Researcher: This site on an EthD domain-containing protein, from Gammaproteobacteria bacterium RIFCSPLOWO2_02_FULL_61_13, mixes greasy and charged surfaces. Leucines lie among arginines on its helices, and a tryptophan sits near acidic residues. How does a nanobody cover the one without leaving the other unpaired?

The target is: MYRIRATYLPRAGMQFDLEYYFRVHVPLARQTTAGRLNIRSMEVESNAVLLTDATAKRAPCVLSLSFDSMEDVDAFRRLLLSQDVDALRADVSRYTNCDLEWTLSSVQEV

The starting nanobody is: DVQLQASGGGSVQAGGSLRLSCVASQNIVRFPDMGWYRQVPGSQRERVALILGSLTDYAGSVEGRFTISRDNAKNSIYLQMNNLKPEDSAVYYCRAFNVRDYWGQGTQVTVSS

Modelled complex:
Amino acid sequence: MYRIRATYLPRAGMQFDLEYYFRVHVPLARQTTAGRLNIRSMEVESNAVLLTDATAKRAPCVLSLSFDSMEDVDAFRRLLLSQDVDALRADVSRYTNCDLEWTLSSVQEV
Amino acid sequence: DVQLQASGGGSVQAGGSLRLSCVASQNIVRFPDMGWYRQVPGSQRERVALILGSLTDYAGSVEGRFTISRDNAKNSIYLQMNNLKPEDSAVYYCRAFNVRDYWGQGTQVTVSS
């Protein structure tokens, strides 16, 4: 299993509108990927804080996509590059000023 | 917060070649996608080529003739343009995206018959 994560990086003066993200951006993302990708799961982690200090905020949002194969990962990478995600790109600044960091990982149960 | 400087334009006869460069003022590892767009006066900017890591995507009108590349160590992207046609004449803009679009000032390409 493979995982792609979009991590929104915390910053001074950060803004992240979670209500808009779930109401508008996530449905738009699901519509854009429907019938084009073979995604095992799509999950959001929100409002991360340090385990030892709940006042120490970390990433406001992490989108995680899981895939069964590298072929499915490569299809996502090609879609992310395409014109078909232009509406998604244009929508990001409506809910956040945080930079995105994209990562690819292998995932094993231990 | 990032500045993009495009260069390498000029005049060339049809069938000729040019190489465009775009240098960023910050580390381009920050930008998952970057690309080249072009604009003829009175028209919308059109996408020419995009790059995300090693993956590339081209407009159909330039596929097989143009090659985009990325050099993170030099904070640069490039556009190699071969077999140029008069219809390729435009101002070429580089673009970087993370949350927002960042645009270069453009470089003129003129292809004469």
């Amino acid at each position: 299993m493979y995982r792609i994560r979009a991590t929104y990086l915390p910053r001074a003066g950060m803004q992240f509108d979670l209500e808009y993200y779930f109401r508008v951006h996530v449905p738009l993302a699901r519509q854009t990927t429907a019938g084009r990708l073979n995604i095992r799961s799509m999950e959001v982690e929100s409002n991360a804080v340090l385990l030892t200090d709940a006042t120490a905020k970390r990433a406001p949002c992490v989108l995680s996509l899981s895939f069964d194969s590298m072929e499915d990962v490569d299809a996502f990478r090609r879609l992310l590059l395409s014109q078909d995600v232009d509406a998604l790109r244009a929508d990001v600044s409506r809910y956040t000023n945080c930079d995105l960091e994209w990562t690819l990982s292998s995932v094993q149960e231990v | 917060d990032v500045q993009l400087q495009a260069s390498g334009g000029g005049s060339v006869q049809a069938g000729g070649s040019l190489r465009l460069s775009c240098v960023a003022s910050q580390n381009i590892v920050r930008f998952p996608d970057m690309g080249w767009y072009r604009q003829v006066p009175g028209s919308q900017r059109e996408r020419v080529a995009l790059i995300l890591g090693s993956l590339t995507d081209y407009a159909g009108s330039v596929e097989g003739r143009f090659t985009i590349s990325r050099d993170n160590a030099k904070n640069s992207i490039y556009l190699q343009m071969n077999n140029l046609k008069p219809e390729d004449s435009a101002v070429y803009y580089c673009r970087a995206f993370n949350v927002r679009d960042y645009w270069g000032q453009g470089t003129q390409v003129t292809v004469s018959s």

Modeller: All structures and outcomes here are predictions, and experiments might disagree. Numbering runs sequentially along each chain, without an antibody scheme. The binder's CDR2 lies against the target's helical Leu80 and Leu81, while CDR1 and CDR3 reach target Arg89 and the stretch from Asp99 to Trp102. Each variant is compared with the incumbent, the best design so far.

Researcher: What about glycine in place of Arg30, methionine in place of Leu50 and leucine in place of Val99?

Modeller: That is predicted to weaken binding greatly. Binder Arg30 pairs with target Asp99, Leu50 rests on target Leu81, and Val99 meets target Val92 and Ser93. Glycine cannot keep the salt bridge, but the variant has no reliable placement, so the blame is unassigned.

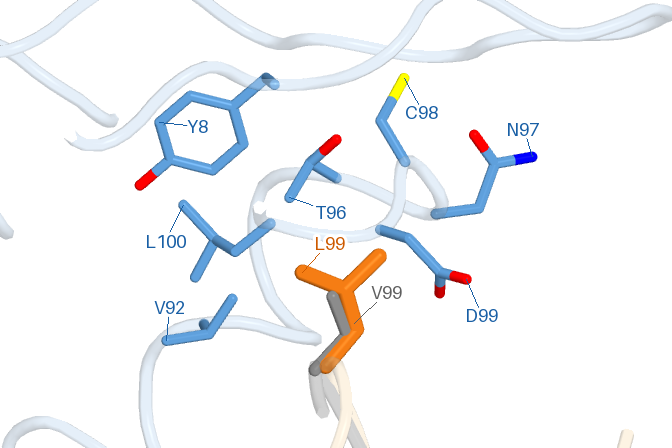
Leucine in place of Val99, overlaid on the earlier pose near target Val92 and Leu100, with the old side chain gray, the new orange and the target blue. Dashes in these pictures mark polar contacts in a single prediction; only those that persist from model to model count as bonds in the text.

Researcher: And tyrosine in place of both Leu50 and Asn98, with glutamine in place of Arg100?

Modeller: The set is computed to be very unfavorable. Binder Asn98 hydrogen-bonds to the target's Leu100 backbone, while Arg100 only grazes the target. Two added rings might crowd the interface, though the pose is too uncertain to tell.

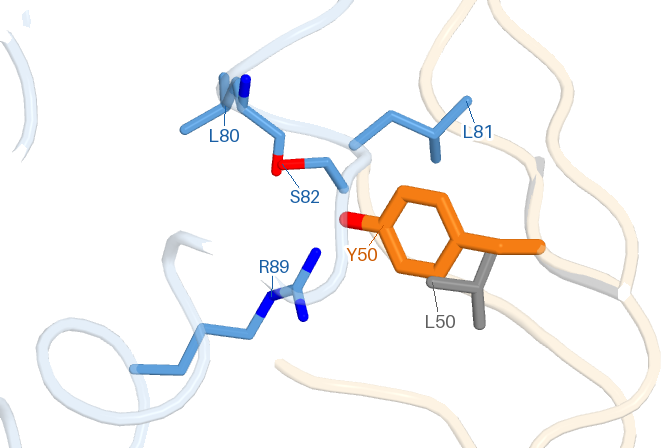
Tyrosine in place of Leu50, overlaid on the earlier pose near target Leu80 and Leu81.

Researcher: Threonine in place of Asn98, alone?

Modeller: It is predicted to destabilize the complex severely, and no dependable pose emerges. In this design, asparagine's contacts with target Asp99 and Leu100 may be what anchors CDR3.

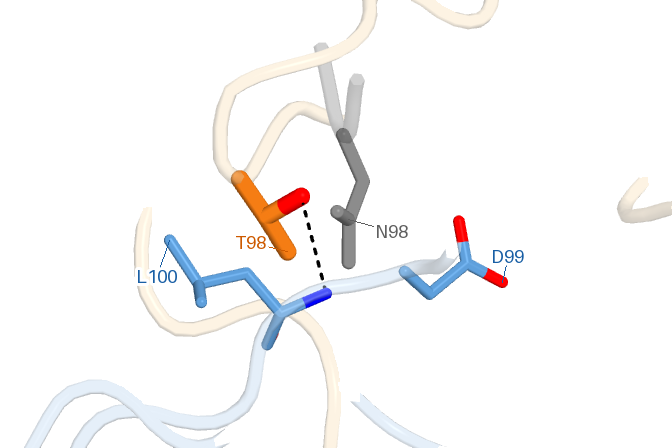
Threonine in place of Asn98, beside target Asp99 and Leu100.

Researcher: Alanine in place of Thr56, in CDR2?

Modeller: This is predicted to strengthen binding, and becomes the incumbent. Both side chains merely brush target Leu81, so contacts leave the gain unexplained.

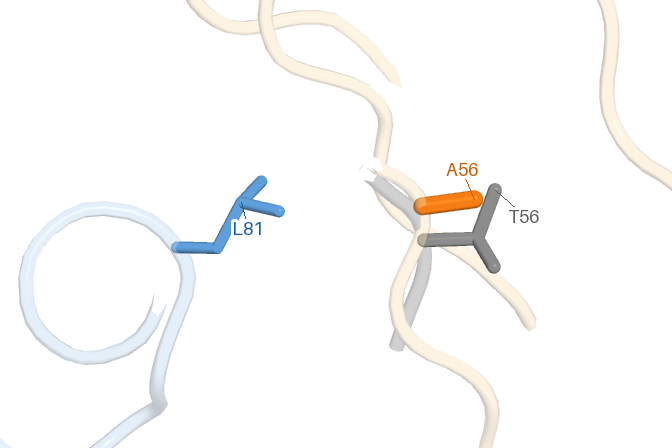
Alanine in place of Thr56, near target Leu81.

Researcher: Leucine in place of Ile51, proline in place of Ser54 and threonine in place of Arg95?

Modeller: Expect a much weaker binder, with no settled pose. Binder Ile51 and Ser54 hardly reach the target helix, and Arg95 sits near the like charge of target Arg89. Proline could distort CDR2, but that is conjecture.

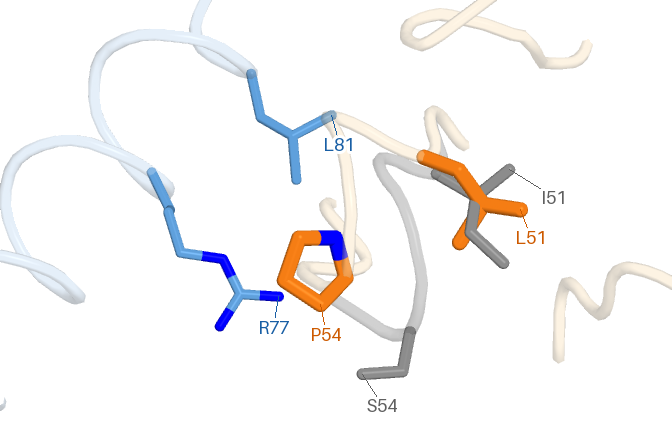
Leucine in place of Ile51 and proline in place of Ser54, overlaid on the earlier pose near target Arg77 and Leu81.

Researcher: Threonine in place of Ser54, isoleucine in place of Leu55 and proline in place of Phe97?

Modeller: These are predicted to diminish binding sharply, again without a trustworthy pose. Binder Leu55 covers target Arg77, Arg78 and Leu81, and Phe97 lies against target Arg89, so two packing sites change at once.

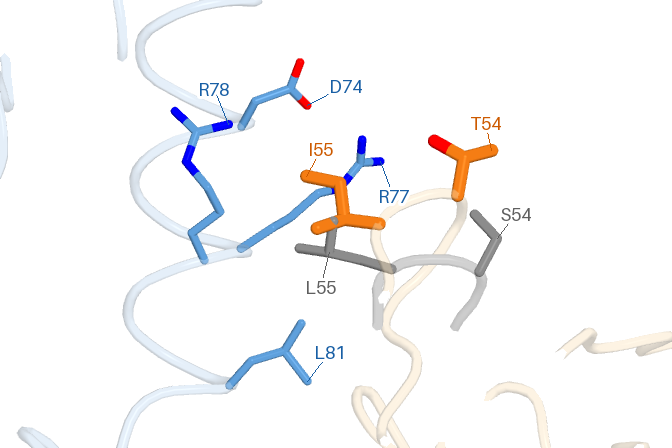
Isoleucine in place of Leu55 and threonine in place of Ser54, near target Arg77, Arg78 and Leu81.

Researcher: Leucine in place of Pro32, in CDR1?

Modeller: The swap is predicted to stabilize the complex and is carried forward. Leucine keeps proline's contact with target Trp102, perhaps fitting the ring better. Elsewhere, the binder's framework Arg47 gains a hydrogen bond to the target's Leu81 backbone, and binder Val99 trades target Ser93 for Leu100.

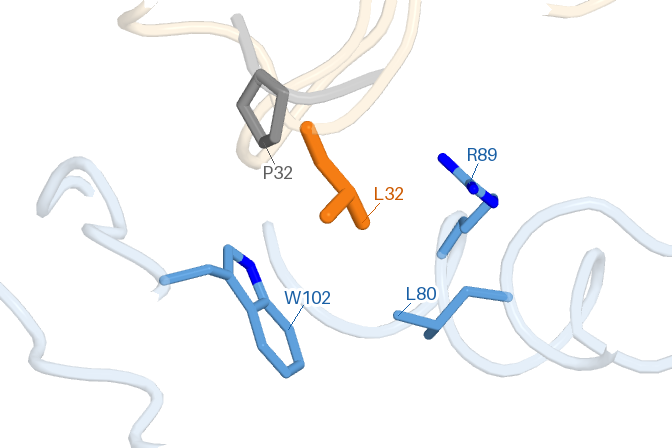
Leucine in place of Pro32, near target Leu80 and Trp102.

Researcher: Then phenylalanine in place of Leu32?

Modeller: That is computed to be strongly unfavorable. The ring touches target Leu80 as well as Trp102, so lost contact is no explanation. It may be too bulky or rigid here.

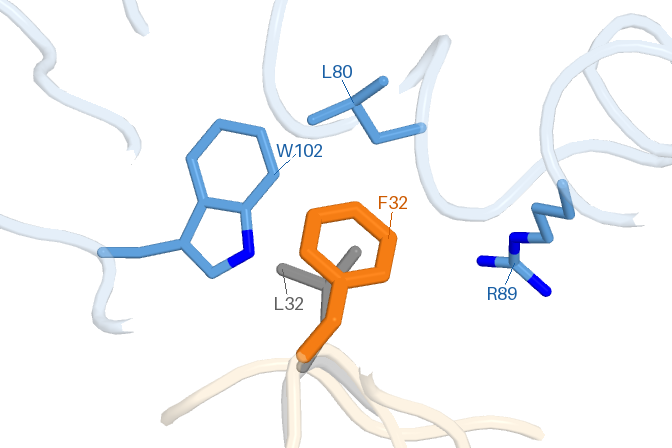
Phenylalanine in place of Leu32, near target Leu80 and Trp102.

Researcher: Tyrosine in place of both Leu50 and Phe97, with isoleucine in place of Leu52?

Modeller: Binding is predicted to weaken considerably. The CDR2 replacements still meet the target's helical leucines, and binder Tyr97 adds a hydrogen bond to the target's Arg89 backbone. The contacts don't account for the drop.

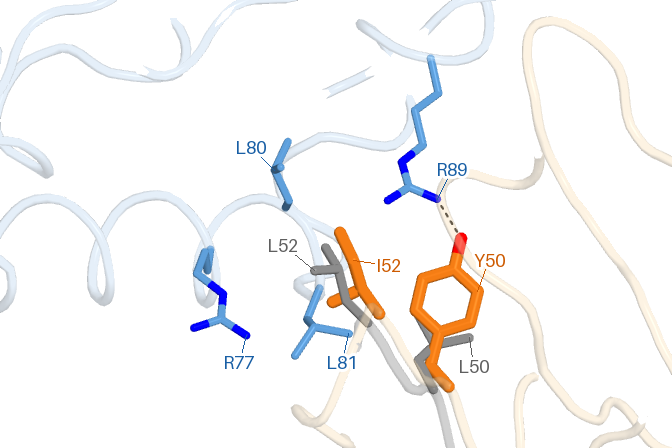
Isoleucine in place of Leu52 and tyrosine in place of Leu50, near target Leu80 and Leu81.

Researcher: Phenylalanine in place of Leu55, glutamate in place of Asp57 and glutamine in place of Phe97?

Modeller: This is expected to be a weaker binder. Phe55 keeps leucine's partners, Glu57 gains a salt bridge with target Arg78, and Gln97 hydrogen-bonds to target Arg89. Such exposed polar bonds compete with water and may not repay the lost ring at 97.

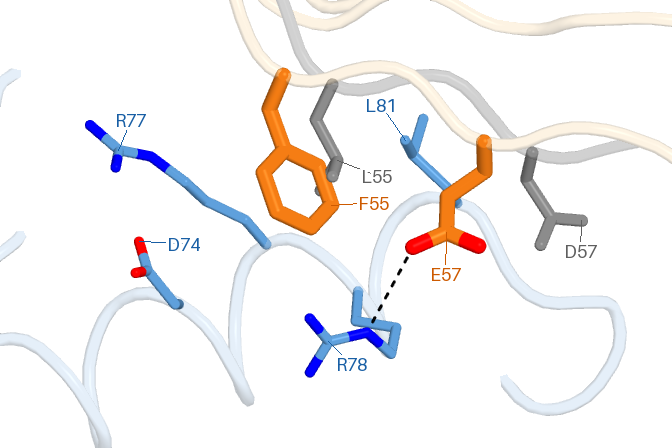
Phenylalanine in place of Leu55 and glutamate in place of Asp57, near target Arg77, Arg78 and Leu81.

Researcher: Methionine in place of Ser54, and tyrosine in place of both Leu55 and Asp57?

Modeller: Together they are predicted to diminish binding. Met54 finds no lasting partner, and Tyr57 stays on target Leu81. Tyr55 hydrogen-bonds to target Arg77 but gives up leucine's packing against Arg78 and Leu81, a possible cost.

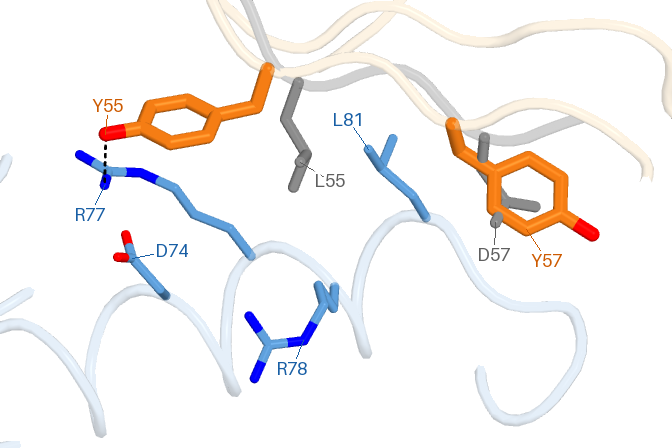
Tyrosine in place of Leu55 and Asp57, near target Arg77, Arg78 and Leu81.

Researcher: Tyrosine in place of both Leu32 and Val99, with glutamine in place of Arg95?

Modeller: The variant is predicted to destabilize the complex. Tyr32 leaves target Trp102 to hydrogen-bond with target Asp99, which loses its bridge to binder Arg30. Tyr99 shifts toward target Ser93, Asn97 and Cys98, Gln95 makes no regular contact, and binder Arg47 loses its hydrogen bond. The new contacts seem a poor trade.

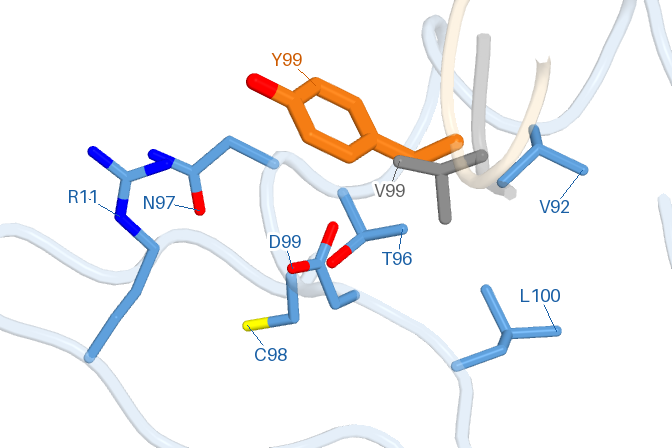
Tyrosine in place of Val99, near target Val92, Asn97 and Cys98.

Researcher: Tyrosine in place of Leu32, now with alanine in place of Leu50 and glutamate in place of Phe97?

Modeller: It is computed to be unfavorable. Glu97 forms a salt bridge with target Arg89, and Ala50 still reaches target Leu81, though binder Leu52 no longer does. Tyr32 again abandons target Trp102 and binder Arg30 loses its bridge, suggesting that tyrosine competes for target Asp99.

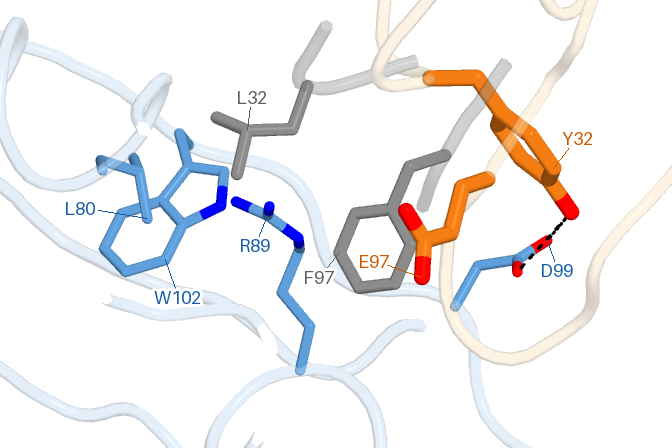
Tyrosine in place of Leu32 and glutamate in place of Phe97, near target Arg89, Asp99 and Trp102.

Researcher: Valine in place of Asp33, aspartate in place of Ser54 and glycine in place of Val99?

Modeller: This combination is predicted to boost binding and takes over as incumbent. Position 33 gives up its salt bridge with target Arg89, while Asp54 makes one with target Arg77. Gly99 sheds most of valine's packing, yet binder Asn98 now bonds backbone to backbone with target Leu100, and binder Arg100 settles against target Asn97 and Cys98. Glycine may let CDR3 reseat, though no swap is isolated.

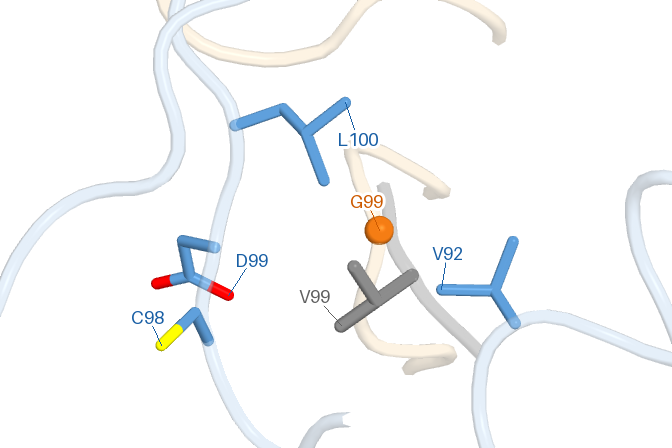
Glycine in place of Val99, near target Val92, Cys98 and Leu100.

Researcher: Arginine in place of Asp57, lysine in place of Asn98 and aspartate in place of Arg100?

Modeller: These are predicted to weaken binding. Arg57 adds contact with target Ser82, and Lys98 bridges to target Asp99, but binder Arg30 loses that partner. Asp100 lacks arginine's packing along the target loop, which may outweigh easing the repulsion from target Arg11.

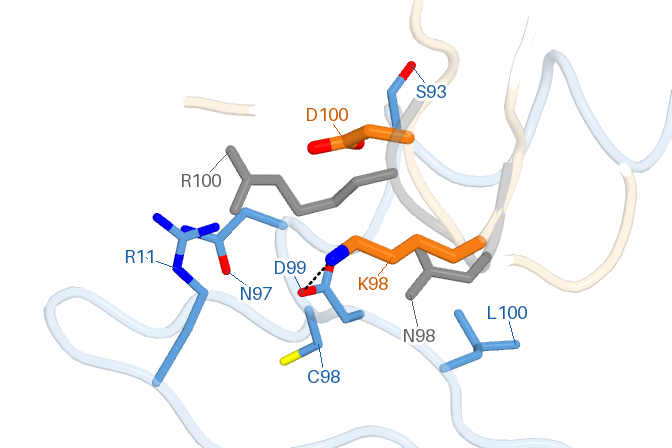
Aspartate in place of Arg100 and lysine in place of Asn98, near target Arg11, Asn97 and Asp99.

Researcher: Glutamate in place of Ile51, and valine in place of both Arg95 and Asn98?

Modeller: This is expected to be a stronger binder, and is the new incumbent. Val95 removes a positive charge near target Arg89, plausibly relieving repulsion, while Glu51 stays peripheral. Val98 keeps the backbone bond to target Leu100, which needs no asparagine side chain. Binder Arg30 moves from target Asp99 to Glu101, and Val33 rests on target Leu81. Credit cannot be divided among the swaps.

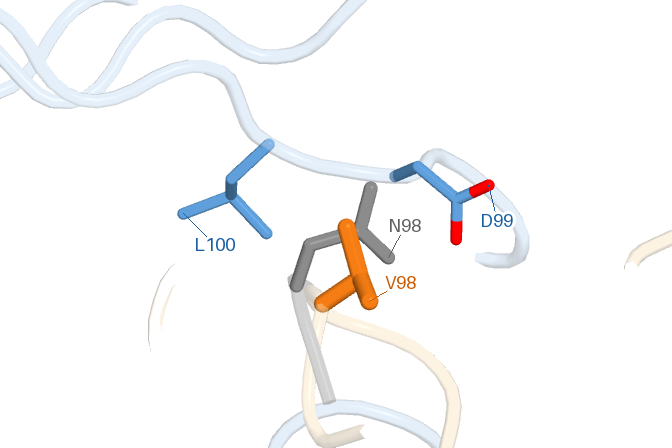
Valine in place of Asn98, beside target Asp99 and Leu100.

Researcher: Glutamate in place of Asp54, aspartate in place of Gly99 and leucine in place of Arg100?

Modeller: They are predicted to destabilize the complex greatly. Position 54 loses its salt bridge with target Arg77, position 100 its bridge with target Asp99, and binder Arg30 its bridge with target Glu101. The new aspartate also faces the like charge of target Asp99. A fresh pairing of binder Asp101 with target Arg89 apparently cannot compensate.

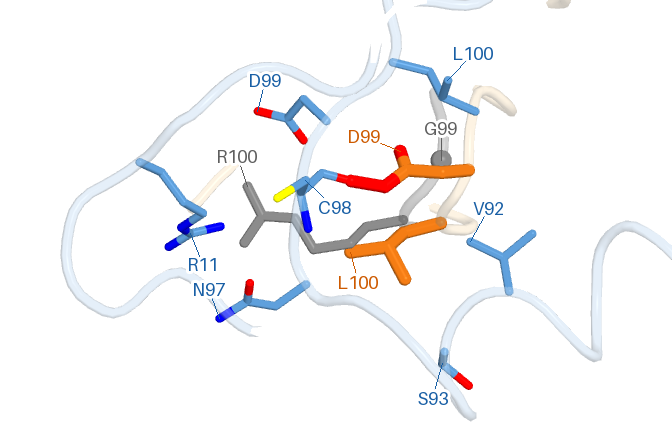
Aspartate in place of Gly99 and leucine in place of Arg100, near target Asn97, Asp99 and Leu100.

Researcher: Phenylalanine in place of both Arg30 and Leu32, with aspartate in place of Glu51?

Modeller: The outcome is computed to be unfavorable. Phe30 cannot replace the salt bridge with target Glu101. Phe32 touches target Leu80 and Trp102 just as leucine does, but binder Leu52 loses Leu80, perhaps through crowding. Asp51 remains at the margin.

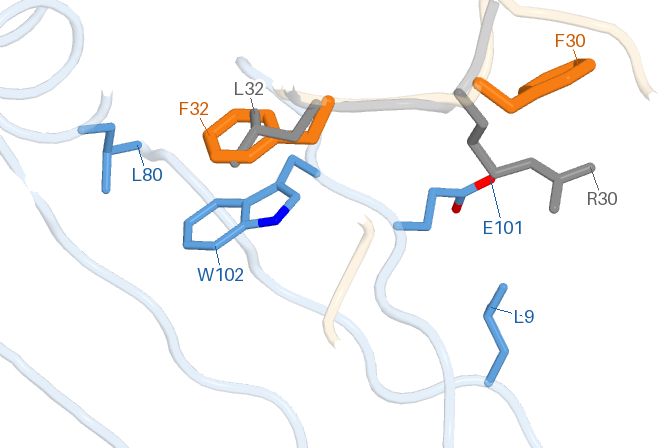
Phenylalanine in place of Leu32 and Arg30, near target Leu80, Glu101 and Trp102.

Researcher: Aspartate in place of Phe97, histidine in place of Gly99 and lysine in place of Arg100?

Modeller: Binding is predicted to diminish steeply. Asp97 forfeits the packing on target Arg89 and lies near the target's negative Asp99. His99 meets target Val92, but Lys100 lacks arginine's bridge to that aspartate, and binder Arg30 loses target Glu101. Charge pairing appears to suffer in both loops.

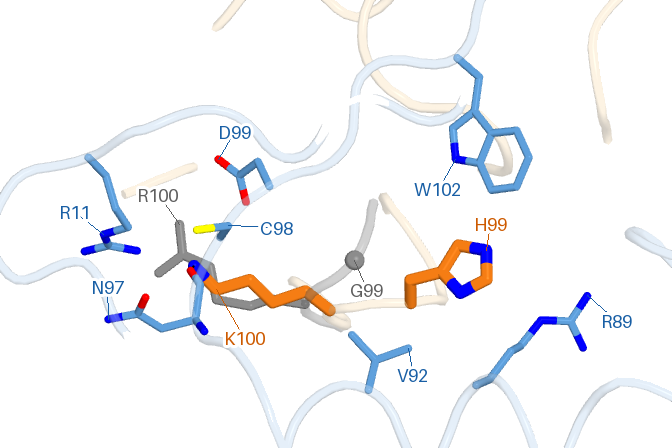
Lysine in place of Arg100 and histidine in place of Gly99, near target Val92, Asn97 and Asp99.

Researcher: Which design is best overall?

Modeller: The incumbent with Leu32, Val33, Glu51, Asp54, Ala56, Val95, Val98 and Gly99. It is expected to be a far stronger binder than the start, with a confidently modelled interface.

Its sequence is: DVQLQASGGGSVQAGGSLRLSCVASQNIVRFLVMGWYRQVPGSQRERVALELGDLADYAGSVEGRFTISRDNAKNSIYLQMNNLKPEDSAVYYCVAFVGRDYWGQGTQVTVSS

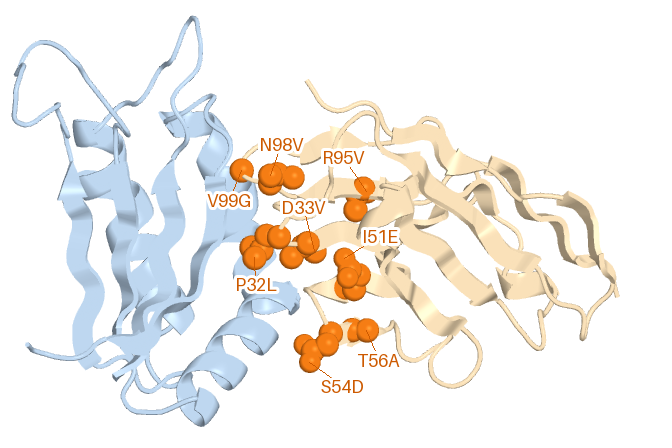
The final complex, with the target pale blue, the binder pale orange and side chains that differ from the start as orange spheres.

Researcher: What does this target want from a binder?

Modeller: The predictions favor aliphatic cover for target Leu80, Leu81 and Trp102, from binder Leu32, Val33 and Leu52, with Leu55 and Phe97 lying against the target's arginines. Around that they favor matched charges: binder Asp54 with target Arg77, Arg30 with target Glu101, and Arg100 with target Asp99. In CDR3 they favor a backbone bond from position 98 to target Leu100, glycine at 99 and a neutral residue at 95, although those features arrive in grouped swaps. They disfavor aromatic rings at 32, acids near target Asp99, and trading established packing for an extra polar bond.